The target is a GH25 family lysozyme from Ruminococcus sp. 210702-SL.1.03, possibly a single domain of the full protein. Its binding site combines a strand available for backbone pairing, an aromatic patch and one face of a helix, with charged residues around them.

Target sequence: MQIGYGRYAGQIDKTFARNYSECKKHGIPCGGYWFSYATTADEARAEAKCCIAAIKGKQFEYPIYFDVEGKSLVGKTGVSAMCKAFCEELEKAGYFAGIYMSR

The starting design is a 92-residue minibinder: EELKILDAKEQKEFMKEFFERLLKDYGDKLSEKQKKVVEELLKEVENVPADEESVNYFQMKMFARRFKAGISIKLLNKARPKNGYFTGYRKQ

Backbone model:
Amino acid sequence: MQIGYGRYAGQIDKTFARNYSECKKHGIPCGGYWFSYATTADEARAEAKCCIAAIKGKQFEYPIYFDVEGKSLVGKTGVSAMCKAFCEELEKAGYFAGIYMSR
Amino acid sequence: EELKILDAKEQKEFMKEFFERLLKDYGDKLSEKQKKVVEELLKEVENVPADEESVNYFQMKMFARRFKAGISIKLLNKARPKNGYFTGYRKQ
Repeated sequence: MQIGYGRYAGQIDKTFARNYSECKKHGIPCGGYWFSYATTADEARAEAKCCIAAIKGKQFEYPIYFDVEGKSLVGKTGVSAMCKAFCEELEKAGYFAGIYMSR
Repeated sequence: EELKILDAKEQKEFMKEFFERLLKDYGDKLSEKQKKVVEELLKEVENVPADEESVNYFQMKMFARRFKAGISIKLLNKARPKNGYFTGYRKQ
């Protein structure tokens, strides 16, 4: 399920709370993803902090994914640095991080 | 220090190493039931085709079975091989 997007507070997907509640009500394992607008590692780290704040106190059975797409202008090294930054923040906060990419 | 973004074939090898580390380095933190689940997953990963759809599916199965067996997120983070992260692949 989508959690939210971007690096500013309050950018949570409107359906997130309901979808999470429905997963827990029905005993369905759930995961989430944060849609990235970052173009630097620092911005990705800021996105991670927003994501962590949005999911505080919730439990996920699948990873929390960093959803990277449309990053052609950032380059491979830049995308790698962003992924590392986001995922490291999630791990420090006690979540299992993953990467979600388009071809 | 540089993270490599893994393709489907590399994800298969990454998962194999992940299960091996759980058993070898953290086996004393697992119940016998949990060890059997990891051993089964290690055996199964050998037969996963090295394509994006097959890897996506196996990852979903793995996390569900890990949850049912009660293997903690803390152990998963400790055992994760440091060359990458689990990666899902979106269709265009």

Binder residues 86 to 90 run along target I99 to M101. The binder's third and fourth helices cover target Y62 and F96, and its N-terminal loop lies against the target helix at S80 to K84. Every structure here is a prediction, and every outcome is inferred from those predictions, not measured. Each step makes one or more swaps in the working design, the best binder so far, and is compared with it.

Step 1 is I5K, in the N-terminal loop, and the modelled interaction is about as strong as before. Isoleucine touches target S80, C83 and M101, whereas lysine keeps only M101. Binder E2 picks up target T77 and S80, which may offset this and other losses. The swap is not kept.

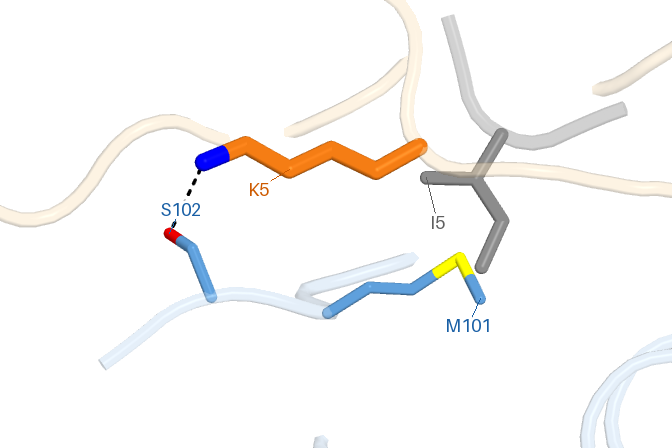
I5K near target M101 and S102, with the old binder laid onto the new pose, the old side chain gray, the new one orange and target residues blue. In every panel, a dashed line is a polar contact in that particular model; the description keeps to bonds found in a majority of the models.

Step 2, G88P in the binder's strand, makes little difference to predicted stability. Proline adds contact with target Y65 and Y100, but it has no backbone NH, and the hydrogen bond to target I99 disappears. Gain and loss plausibly cancel, and glycine stays.

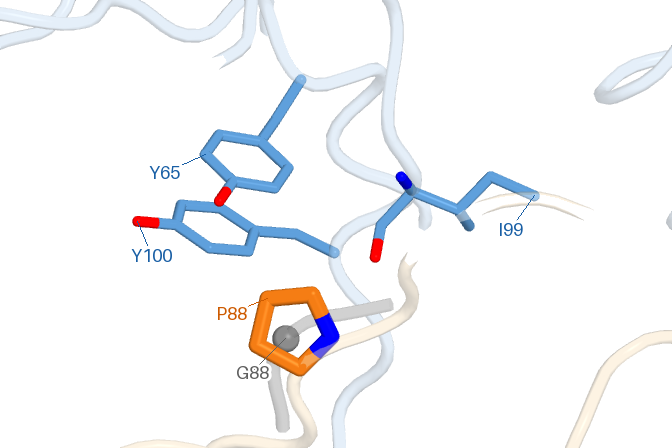
G88P beside target Y65, I99 and Y100.

Step 3 tries G88K, which is predicted to stabilize the complex. Lysine lies against target Y65 and Y100 and hydrogen-bonds to target Y33, while keeping glycine's backbone bonds to target I99 and M101. Comparison with proline suggests that the benefit comes from reaching the tyrosines with the strand pairing intact. K88 enters the working design.

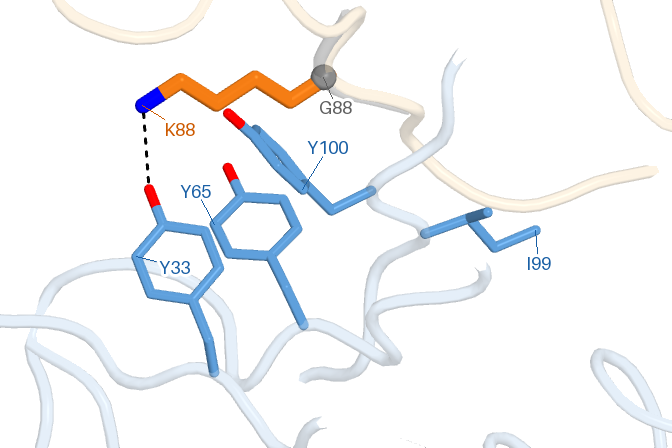
G88K among target Y33, Y65, I99 and Y100.

Step 4 combines R80A, in the loop before the strand, with T87M and K88W in the strand, and the modelled interaction gets weaker. Alanine gives up the salt bridge to target E91. Tryptophan still meets target Y65 and Y100 but loses the bond to Y33, while methionine keeps threonine's partners, target I99 and M101. The lost polar contacts may matter, but no single swap can be blamed. All three are dropped.

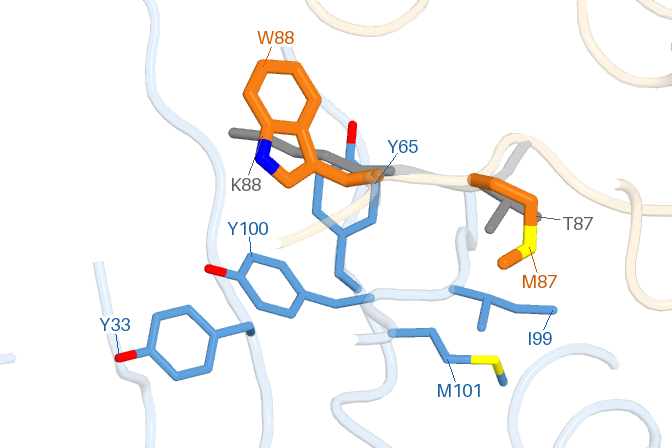
K88W and T87M with target Y33, Y65, I99, Y100 and M101.

In step 5, the strand swap Y89D is predicted to destabilize the complex. Tyrosine only grazes target M101, whereas aspartate forms a salt bridge with target R103; binder K88 also loses its bond to target Y33. These contacts do not clearly explain the result, though aspartate's poor fit to strands may contribute. Y89 stays.

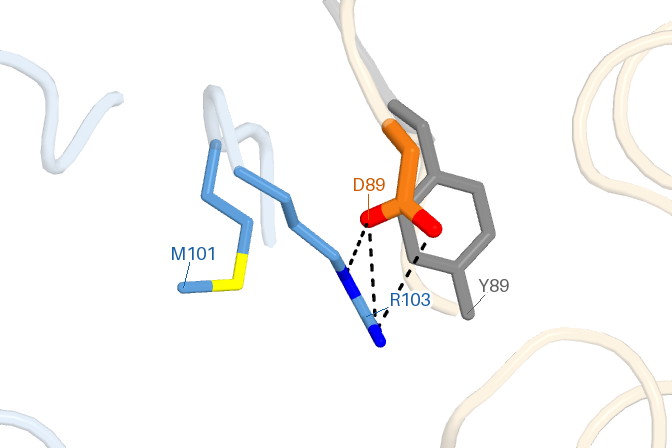
Y89D beside target M101 and R103.

Step 6 puts I73W in the fourth helix, with no clear change in predicted binding. Isoleucine rests on target Y95 and F96. The larger tryptophan keeps F96, reaches target E61 and Y62, and hydrogen-bonds to the backbone of target F60. Binder R66 and K88 each lose a hydrogen bond, so the trade appears even, and I73 is retained.

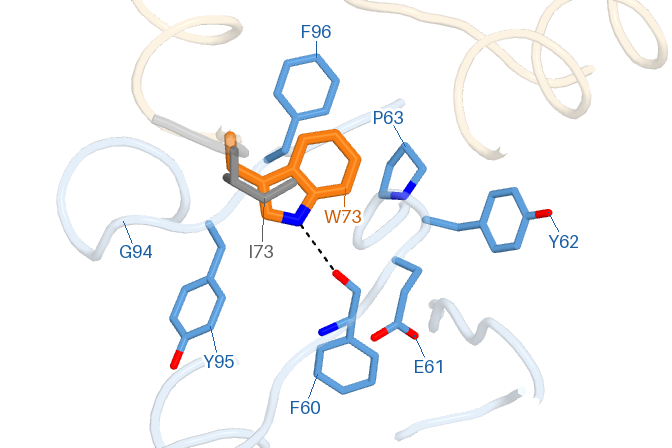
I73W with target F60, E61, Y62, Y95 and F96.

With T87L in step 7, the modelled interaction holds steady. Both side chains sit against target I99 and M101, so a larger, more hydrophobic residue at this strand position seems to add little. The working design is unchanged.

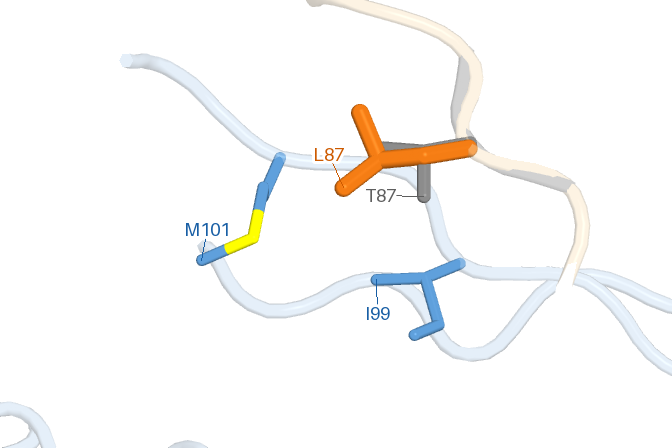
T87L against target I99 and M101.

Step 8, F67R in the third helix, leaves predicted stability about level. Arginine leans on target E61 as phenylalanine does, but forms no salt bridge with it, which may be why the opposite charge brings no gain. The swap is set aside.

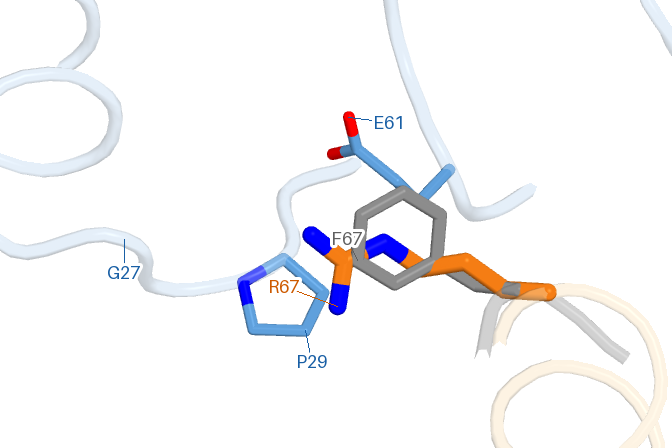
F67R near target G27, P29 and E61.

Step 9 makes F63K in the same helix, and the modelled interaction weakens. Phenylalanine nestles among target Y62, P63 and F96. Lysine gains a hydrogen bond to target Y65 but no longer reaches F96. A flexible, charged side chain is probably a poor substitute for a ring in this hydrophobic patch, and F63 remains.

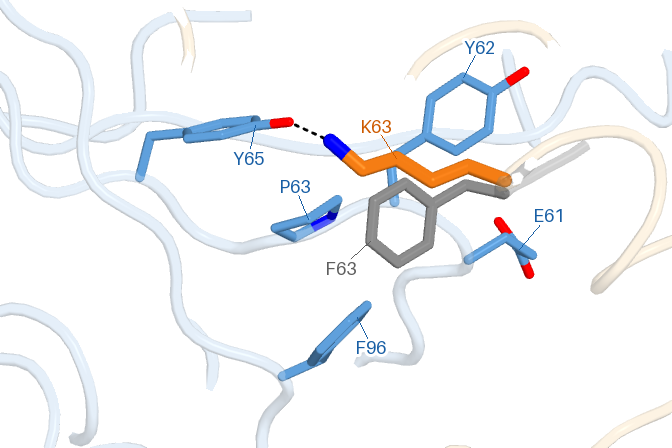
F63K among target Y62, P63, Y65 and F96.

Step 10 brings together E52D in the third helix, Y85F in the loop and T87V in the strand, a set predicted to stabilize the complex. The shorter aspartate keeps the salt bridge to target R103 and also lies against that residue. Phenylalanine retains target C87 and exchanges I99 for A97. Valine, a good strand former, keeps target I99 and M101. Elsewhere, binder F18 gains contact with target F96. This step alone cannot divide the credit, and all three swaps are carried forward.

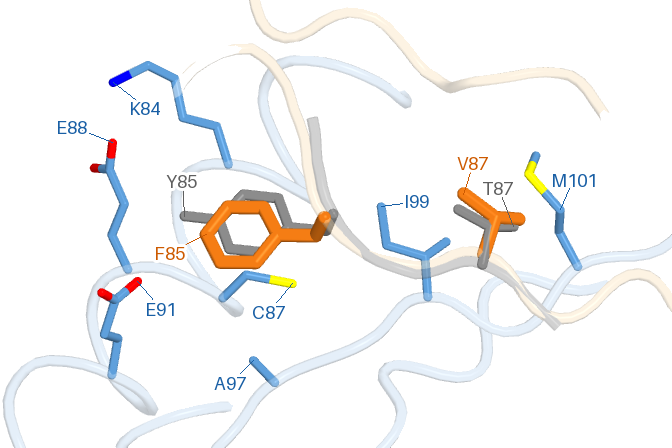
Y85F and T87V with target C87, E91, A97, I99 and M101.

In step 11, the loop swaps L3F and R80Q come with N77K in the fourth helix, and the modelled interaction gets weaker. Position 3 loses its backbone hydrogen bond to target S80. Glutamine at 80 touches target F96 instead of bridging to target E91, while lysine at 77 forms its own E91 bridge and keeps the bond to target Y95's backbone. The relocated charge may not make up for the losses, but the effects cannot be separated. None is kept.

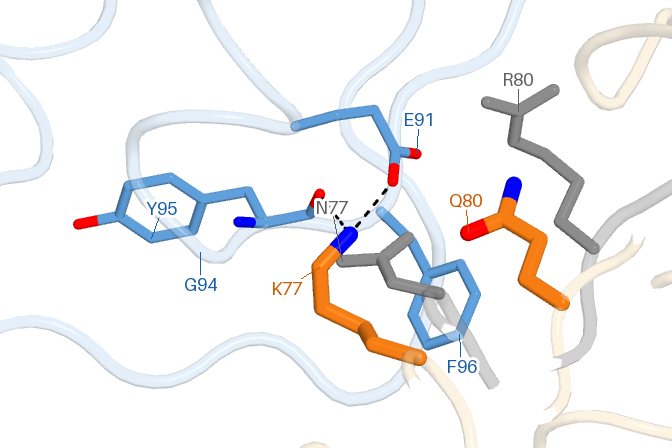
N77K and R80Q near target E91, G94, Y95 and F96.

Step 12 is F67H, and the modelled interaction gets stronger. Phenylalanine by now touches target P29 and E61; histidine touches only E61. Farther away, binder R90 regains a salt bridge to target D67 and adds contacts with target V68 and M101. A compact polar ring may suit the acidic neighbour better than phenylalanine or the long arginine, though the local contacts do not establish this. H67 joins the working design.

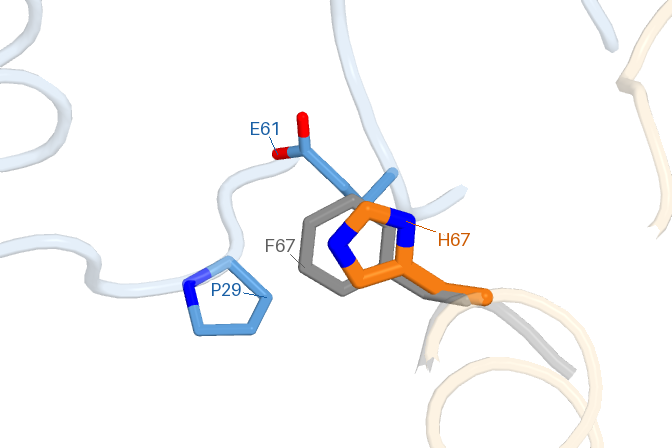
F67H beside target P29 and E61.

Step 13 tries Y89D in this newer background, where it is predicted to destabilize the complex greatly. Tyrosine now rests against target M101 and R103, whereas aspartate makes only glancing contact and no salt bridge. Binder D52 also fits less closely against target R103, and binder K82 loses a bridge to target E91. The penalty may exceed that of step 5 because the ring now has more contact to lose. Tyrosine is retained.

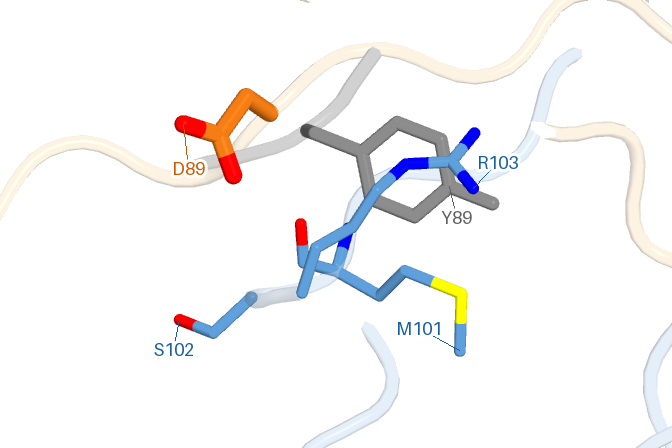
Y89D with target M101, S102 and R103.

After step 14, R90Q just beyond the strand, predicted binding is much the same. Glutamine loses arginine's salt bridges to target D67 and E69, but keeps target Y100 and the backbone bond to M101, and adds a backbone bond to target R103. Backbone pairing may matter more here than charge. R90 stays.

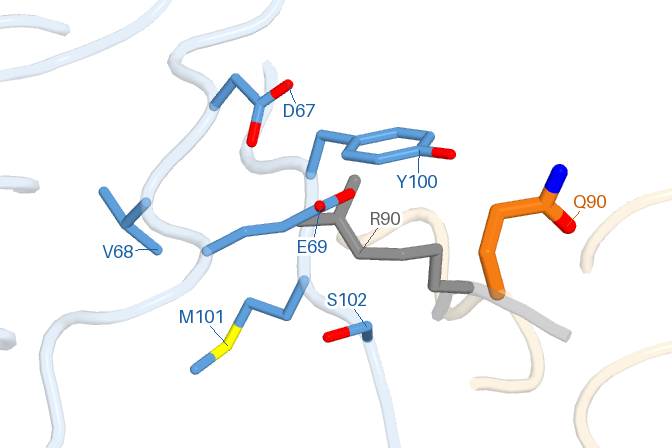
R90Q among target D67, V68, E69, Y100, M101 and S102.

Step 15 reverses an earlier swap with D52E, and the modelled interaction becomes far weaker. Glutamate keeps the salt bridge to target R103 but loses the close fit against it, and binder F18, K82 and F85 lose contacts elsewhere. Since the charge is unchanged, side-chain length seems to be what counts, suggesting that aspartate contributes to the gain in step 10. D52 is kept.

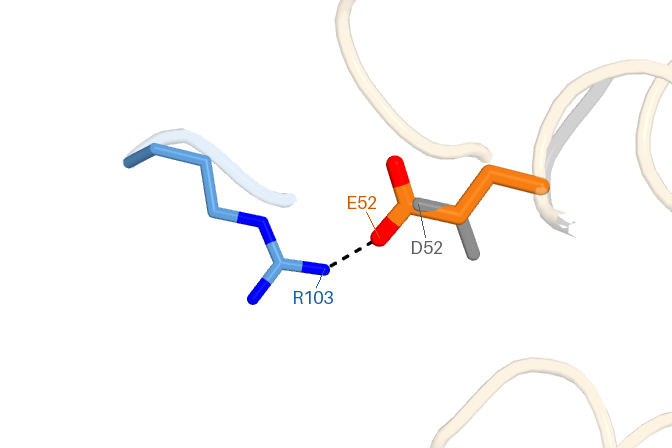
D52E beside target R103.

Step 16 combines I5L in the N-terminal loop, A8F in the first helix and M60I in the third, and a large destabilization is predicted. Leucine keeps target C83 but trades M101 for S80. Alanine at 8 brushes target R103, while phenylalanine finds no steady partner. Position 60 stays on target Y62, and binder R90 loses hydrogen bonds to target V68 and S102. The end of the paired strand may be disturbed, but the responsible swap is unknown. All three are discarded.

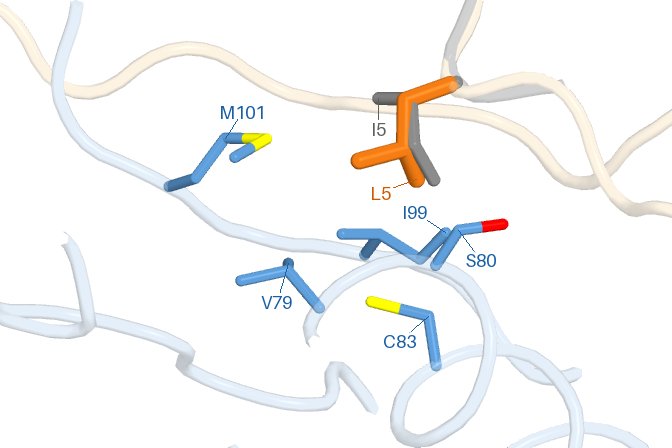
I5L with target V79, S80, C83, I99 and M101.

The best design overall is the one from step 12. It carries E52D, F67H, Y85F, T87V and G88K, its interface is confidently predicted, and its modelled interaction is far stronger than that of the starting design.

Final sequence: EELKILDAKEQKEFMKEFFERLLKDYGDKLSEKQKKVVEELLKEVENVPADDESVNYFQMKMFARRHKAGISIKLLNKARPKNGFFVKYRKQ

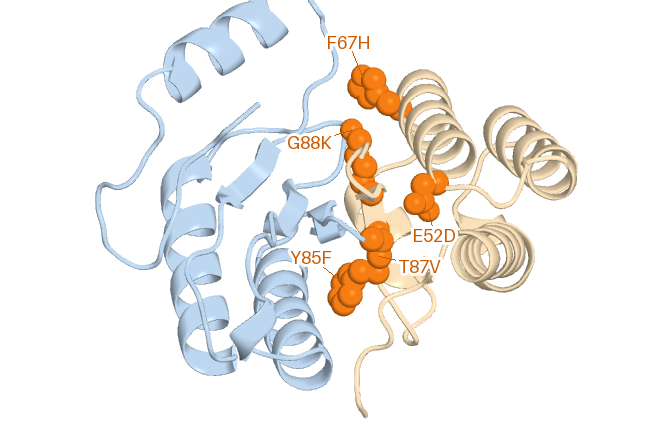
The whole final complex, with the target pale blue, the binder pale orange and side chains that differ from the start as orange spheres.

Against this target, the predictions favor a binder whose residues 86 to 90 pair with the backbone of target I99 and M101. Binder position 88 does best with lysine, which reaches target Y65 and Y100 without breaking that pairing; its bond to target Y33 is absent from the final model and appears dispensable. Position 87 accommodates threonine, leucine or valine, 89 prefers tyrosine to aspartate, and 90 accepts arginine or glutamine.

Around the strand, the predictions favor an aromatic residue at binder position 63 for target Y62, P63 and F96, a short acid at 52 for target R103, and histidine at 67 beside target E61. The best model also keeps hydrophobic binder residues 3, 5 and 85 on the target helix, and basic residues 80 and 82 by target E91. The single changes to avoid are lysine at 63, aspartate at 89 and glutamate in place of D52. A new salt bridge or a bulkier side chain does not by itself promise stronger predicted binding.